The target was an anti-sigma factor antagonist from Chloroflexota.

Target sequence: MEMKTRLVDKVNIIDISGRLDANTVAPVAAWLEQMTTKPGCRVLVNLSETIFVDSTGLATLVQGMKRSQQHQGEIYLCGMRRSVYMTFELTRLDKAFTIFADEEHALKAFAK

Starting nanobody, numbered sequentially along the chain: QVQLVESGGGLVQAGGSLRLSCAASESLSNFNTIGWFRQAPGPEREFVATITSIDGSTYYRNSVKGRFTISRDNAKNTVYLQMNNMKPEDTAVYYCAALNGHVVGDPEFYRYWGQGTQVTVSS

The predicted pose of the binder on its target:
Amino acid sequence: MEMKTRLVDKVNIIDISGRLDANTVAPVAAWLEQMTTKPGCRVLVNLSETIFVDSTGLATLVQGMKRSQQHQGEIYLCGMRRSVYMTFELTRLDKAFTIFADEEHALKAFAK
Amino acid sequence: QVQLVESGGGLVQAGGSLRLSCAASESLSNFNTIGWFRQAPGPEREFVATITSIDGSTYYRNSVKGRFTISRDNAKNTVYLQMNNMKPEDTAVYYCAALNGHVVGDPEFYRYWGQGTQVTVSS
Repeated sequence: MEMKTRLVDKVNIIDISGRLDANTVAPVAAWLEQMTTKPGCRVLVNLSETIFVDSTGLATLVQGMKRSQQHQGEIYLCGMRRSVYMTFELTRLDKAFTIFADEEHALKAFAK
Repeated sequence: QVQLVESGGGLVQAGGSLRLSCAASESLSNFNTIGWFRQAPGPEREFVATITSIDGSTYYRNSVKGRFTISRDNAKNTVYLQMNNMKPEDTAVYYCAALNGHVVGDPEFYRYWGQGTQVTVSS
């Protein structure tokens, strides 16, 4: 798993490459905690290079979303492959997150 | 089971307007996301606009933002796409689509599709 972090137009972006699972989640969880405790946070998780997410990865994303909401912020997801989306669908998390086709769509949604 | 029926397509001059309608066979509140996609000759269906049921949030393809407006009429179970200042590049078959999930811009994830309505914009 590789992660890159960026700031674009006041949106904190994390790009996750490879697997987001119990063995790889720790640095992502730490970054999300740091970003989602900021008041009015705007966080984008770019999953375009993510090939797999397990239950620990899902739980980490859910915790980030809940924390962002507690601080009047927002977390969006983008670029999800069909195989990864199926994991969200089976757990009904596709109804909980707002998922965009790509980063461009997500950034425009934050600019509203 | 779920049926979506588009109407309102046709021929329009560049700079003109059209309004598309999408009638759903059940309450619009039964879907998390409803939207419009289009397919021009050649590549895949592309995102045009969506509206979410939870808060009524709208999302637009960049090239149509400011020209197109998506709206809904819950009493009629109908979603509309008002298309103003139309351009030849807007020529396509327009599809209404719906999903019990919150995905914006990716047609691959939409479950329910209408049959499409042709929109042609002449120079």

All structures and binding effects described here were predicted by a model, not measured in experiments.

## Mutant 1: position 101

G101W, in the nanobody's CDR3, was predicted to impair binding. It replaced a flexible glycine with the bulkiest side chain, but neither sequence could be placed reliably on the target, so no contact explained the loss.

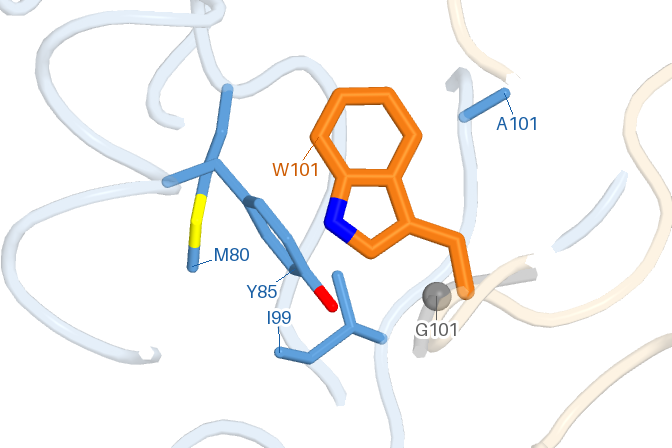
G101W near target Met80, Tyr85 and Ile99, with the old binder overlaid on the new pose (old side chain gray, new orange, target residues blue). Dashes in these pictures mark polar contacts in a single prediction; the discussion ignores those that don't recur across predictions.

## Mutant 2: position 109

F109Q scored below the starting sequence. An aromatic CDR3 residue became a polar amide, possibly giving up useful hydrophobic surface, although the binding geometry remained uncertain.

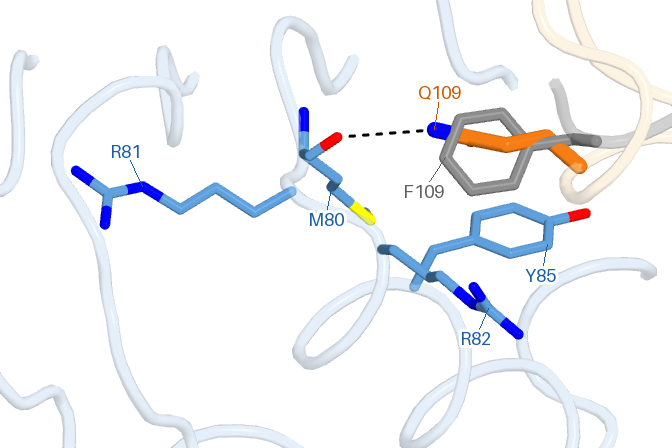
F109Q beside target Met80, Arg81, Arg82 and Tyr85.

## Mutant 3: positions 58, 59, 103 and 109

T58G/Y59W/V103Y/F109M gave a predicted loss. The mutations spanned CDR2 and CDR3, and with no trustworthy complex, none could be singled out.

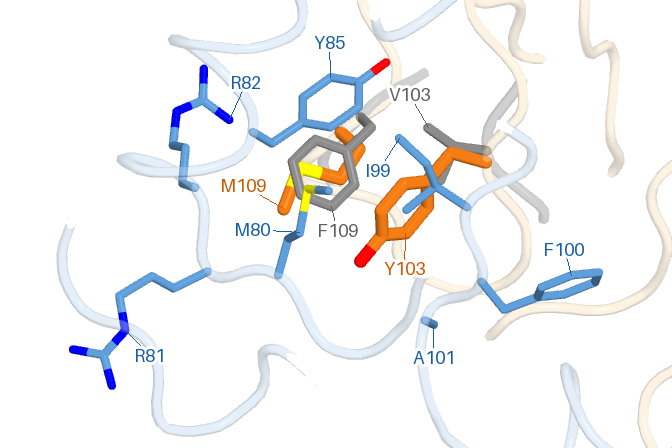
V103Y and F109M among target Arg82, Tyr85, Ile99 and Phe100.

## Mutant 4: positions 101 and 111

G101K/R111V was predicted to bind worse. The pair moved a positive charge along CDR3, and the nanobody's placement stayed unresolved.

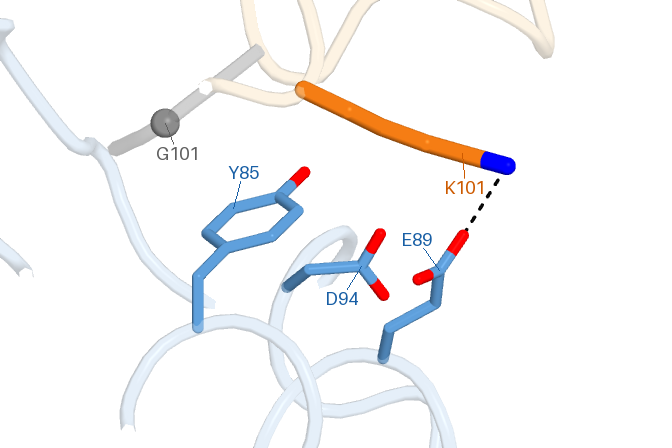
G101K near target Tyr85, Glu89 and Asp94, with the old binder overlaid on the new pose.

## Mutant 5: positions 58, 101, 104 and 111

T58S/G101T/V104Y/R111G scored below the starting nanobody, which remained the parent sequence. Again there were no dependable contacts to interpret.

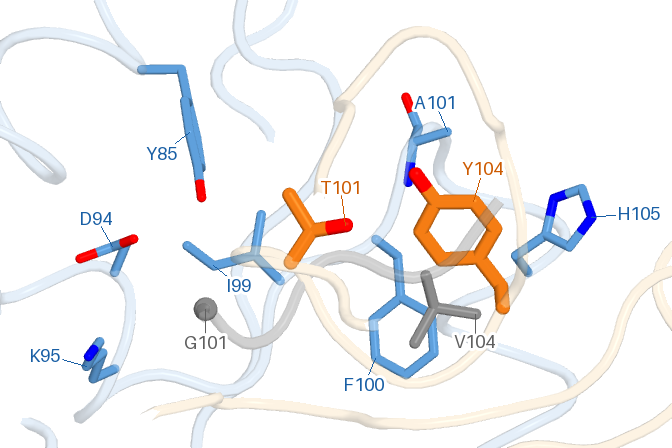
V104Y and G101T with target Tyr85, Asp94, Ile99 and Phe100.

## Mutant 6: position 104

V104I was predicted to improve binding, and the mutant became the parent sequence. A well-defined complex now emerged, in which CDR3 Ile104 lay against target Phe100 and formed backbone-to-backbone hydrogen bonds with target Ile99 and Ala101. Both valine and isoleucine suit an extended backbone, so the extra methylene may have supplied the packing needed to settle CDR3 along the target's strand.

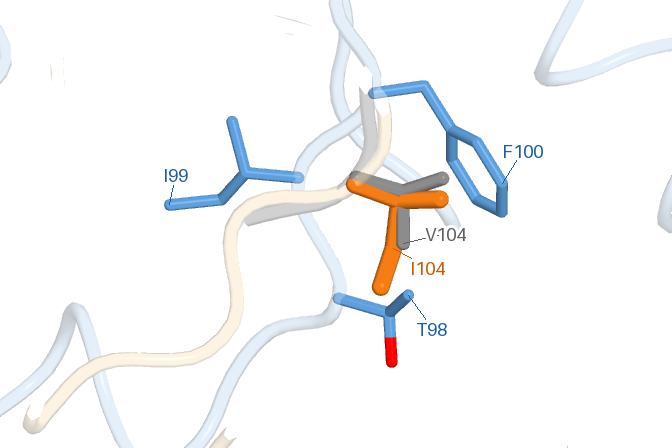
V104I beside target Thr98, Ile99 and Phe100.

## Mutant 7: position 109

F109L brought a large predicted gain and was kept. Leucine rested against target Arg82 and Tyr85, as phenylalanine had. The new contacts appeared elsewhere in CDR3: His102 packed against and hydrogen-bonded to target Thr98, and the binder's Glu108 backbone bonded to target Arg82. A smaller, still hydrophobic side chain at this helix plausibly let the whole loop sit better.

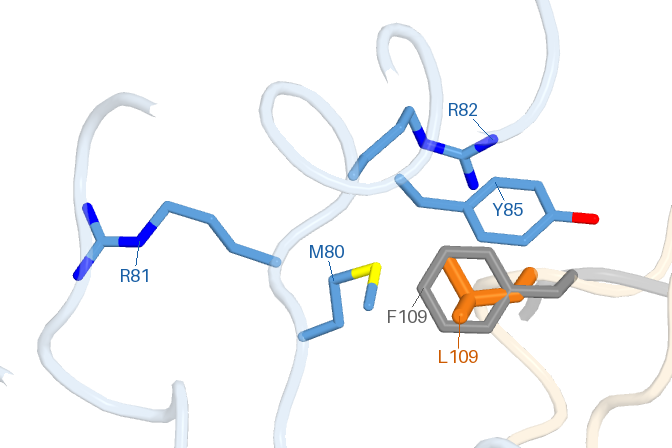
F109L beside target Met80, Arg81, Arg82 and Tyr85.

## Mutant 8: positions 32 and 101

N32G/G101D scored far below the parent sequence. CDR1 Asn32 had grazed target Lys95, and binder Gly101 had brushed target Tyr85, Asp94 and Lys95; the mutant had no reliable placement. Every replacement of Gly101 so far had accompanied a loss, suggesting limited room or a need for glycine's flexibility.

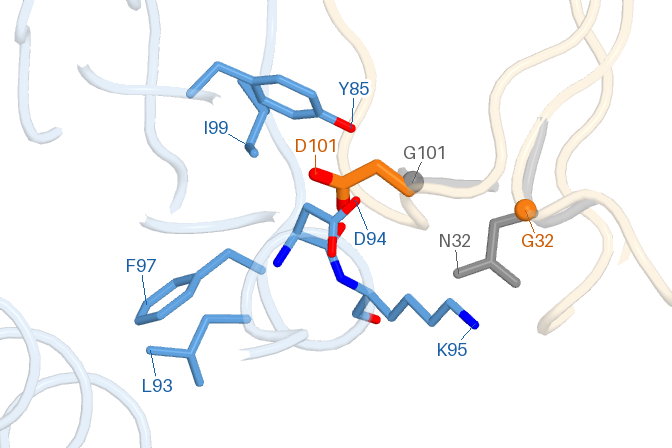
G101D and N32G overlaid on the earlier pose, near target Tyr85, Asp94 and Lys95.

## Mutant 9: positions 100 and 102

N100R/H102N was predicted to bind better, and both mutations were carried forward. Binder Asn102 preserved histidine's backbone pairing with target Asp94 and Ile99 and its contacts with Thr98, while adding a hydrogen bond to the target's Phe97 backbone. Binder Arg100 only skimmed target Lys95, whereas Asn100 had also brushed Asp94. The added bond was a plausible explanation, but the two mutations were not separated.

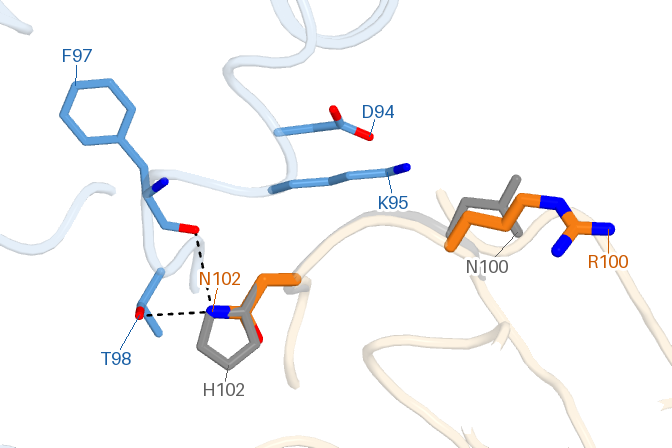
H102N and N100R with target Asp94, Lys95, Phe97 and Thr98.

## Mutant 10: position 100

R100P left predicted binding about the same and was not adopted. Proline, like arginine, made only glancing contact with target Lys95, suggesting that this side chain mattered little. Binder Asn102 traded its contacts with target Thr98 for a hydrogen bond to the Lys95 backbone, perhaps an even exchange.

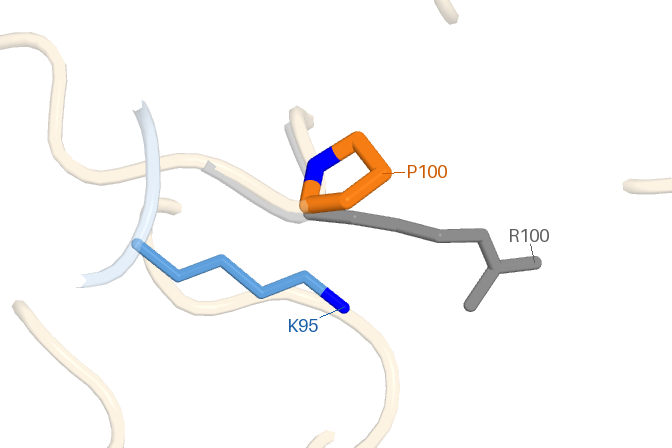
R100P next to target Lys95.

## Mutant 11: positions 59 and 105

Y59I/G105S was predicted to impair binding severely. CDR2 Tyr59 had leaned on target Phe100, and CDR3 Gly105 had lightly touched target Ala101; afterwards, the complex was ill-defined. Either lost aromatic packing or crowding at the glycine could have been responsible.

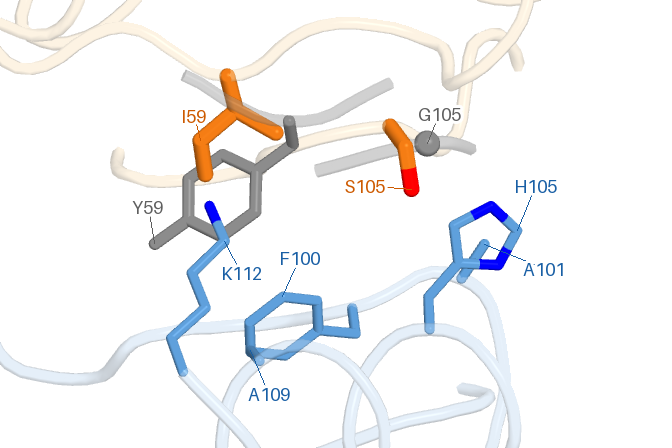
Y59I and G105S with target Phe100, Ala101, His105 and Lys112.

## Mutant 12: positions 32 and 99

N32I/L99I scored above the parent sequence and replaced it. Two marginal contacts became real packing: CDR1 Ile32 against target Lys95, and CDR3 Ile99 against target Tyr85. Lysine's long hydrocarbon stem and tyrosine's ring can both accommodate an aliphatic partner, so either mutation may have helped.

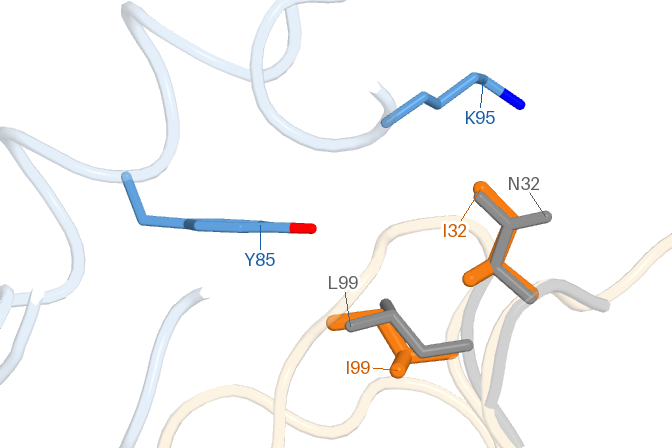
N32I and L99I with target Tyr85 and Lys95.

## Mutant 13: positions 32, 100, 101 and 103

I32L/R100F/G101N/V103I produced a large predicted loss, with no credible complex. It altered binder Ile32 and Val103, which had packed against target Lys95 and Tyr85 respectively, along with the lightly engaged Arg100 and Gly101. Losing the glycine was again a suspect, though only one of several.

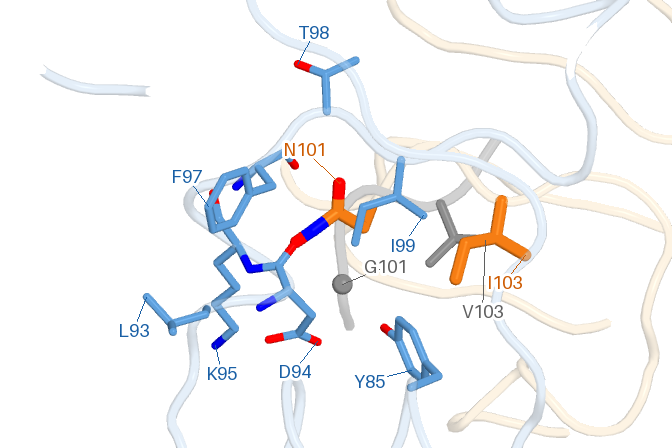
G101N and V103I near target Tyr85, Asp94, Phe97 and Ile99.

## Mutant 14: positions 33, 54, 57 and 106

T33V/I54S/S57T/D106A was predicted to improve binding and became the parent sequence. CDR1 position 33 made no lasting contact before or after. In CDR2, Ser54 lost isoleucine's faint contact with target Lys95, while Thr57 just reached target Lys112. CDR3 Ala106 packed against target Ala101 as aspartate had, possibly a better match for that nonpolar residue.

Elsewhere, the binder's Arg100 backbone gained a hydrogen bond to target Lys95, and binder Arg111 came near the similarly charged target Arg82. These mixed changes did not identify the cause of the gain.

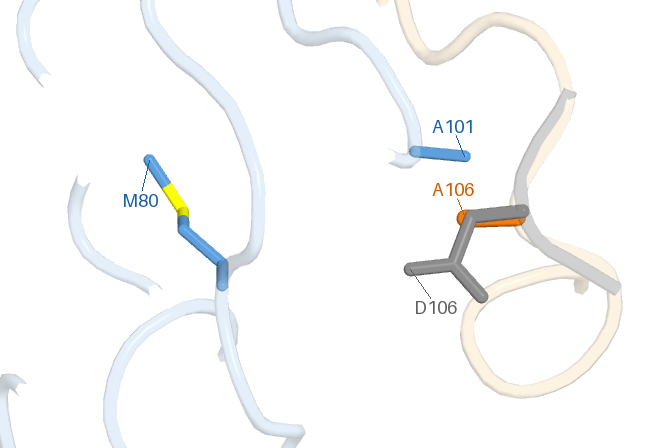
D106A beside target Met80 and Ala101.

## Mutant 15: position 102

N102R scored about level with the parent sequence, so asparagine stayed. Arginine retained the backbone bonds to target Asp94 and Ile99 and packed against Phe97 and Thr98, but lost the hydrogen bonds to those two. Its added packing may have compensated.

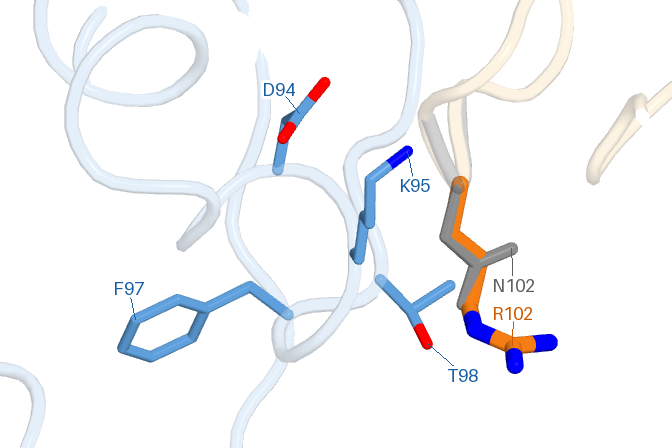
N102R with target Asp94, Lys95, Phe97 and Thr98.

## Mutant 16: positions 99, 101, 104 and 109

I99F/G101R/I104V/L109A was predicted to bind much worse, and its placement became uncertain. Binder Ile99 and Leu109 had both met target Tyr85, and binder Ile104 had met target Phe100. The mutant changed all three, undoing V104I, and also replaced Gly101, so several causes were plausible.

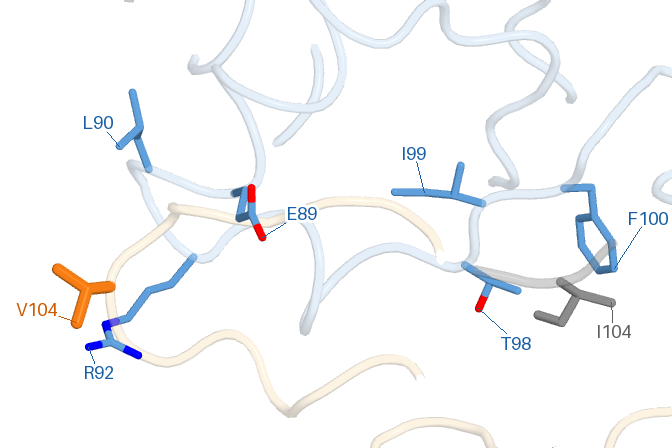
I104V overlaid on the earlier pose, with target Thr98, Ile99 and Phe100.

## Mutant 17: position 102

N102D led to a large predicted loss. Asparagine's hydrogen-bond network with target Asp94, Phe97, Thr98 and Ile99 gave way to an unresolved complex. Aspartate is similar in size, but unlike histidine, asparagine and arginine, its charged side chain cannot donate a hydrogen bond, and target Asp94 may have repelled it.

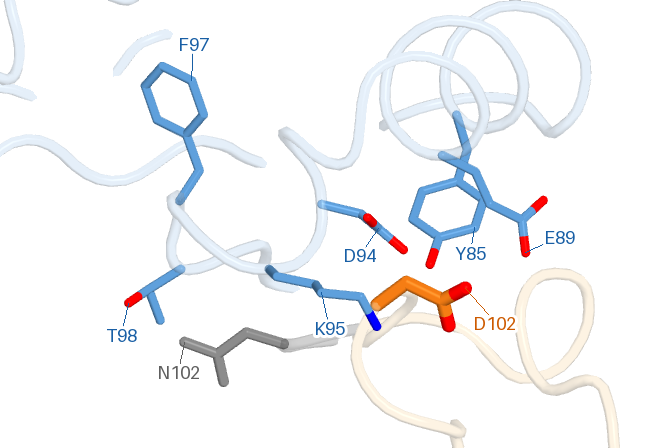
N102D overlaid on the earlier pose, near target Asp94, Lys95, Phe97 and Thr98.

## The final design and what the target favored

Mutant 14 was the best overall and scored far above the start. It carried N32I/T33V/I54S/S57T/L99I/N100R/H102N/V104I/D106A/F109L.

Final sequence: QVQLVESGGGLVQAGGSLRLSCAASESLSNFIVIGWFRQAPGPEREFVATITSSDGTTYYRNSVKGRFTISRDNAKNTVYLQMNNMKPEDTAVYYCAAIRGNVIGAPELYRYWGQGTQVTVSS

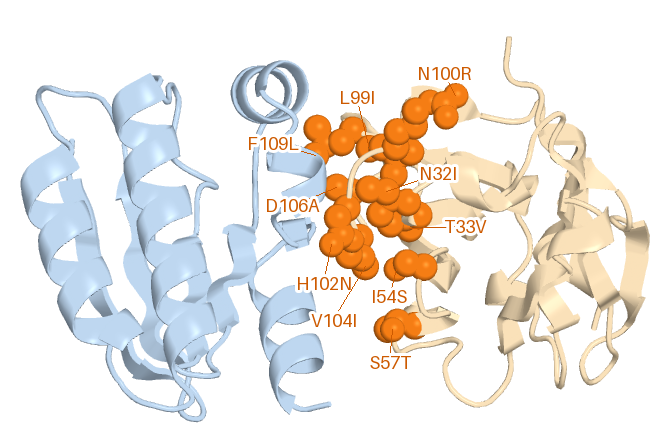
The final complex, with the target pale blue, the binder pale orange and side chains that differ from the start as orange spheres.

The predictions favored a CDR3 running along the target's Thr98 to Phe100 strand, held by backbone hydrogen bonds from binder positions 102 and 104. Position 104 favored isoleucine against target Phe100, and position 102 suited a hydrogen-bond donor such as asparagine, with arginine about equal. Medium-sized aliphatic residues, binder Ile99, Val103 and Leu109, gathered around target Tyr85, with the clearest evidence for Leu109.

Around this core, in the confidently modelled final complex, binder Tyr59 packed against target Phe100 and Lys112, and binder Arg111 formed a salt bridge with target Glu89. Framework Phe47 and Asn62 met target His105 and Lys108, respectively.

The predictions disfavored aspartate at binder position 102 and glutamine at 109. They also argued for keeping Gly101, since every mutant replacing it scored lower, although only tryptophan was tested alone. Replacing binder Tyr59 or Val103 looked risky too, but that evidence came entirely from combined mutations.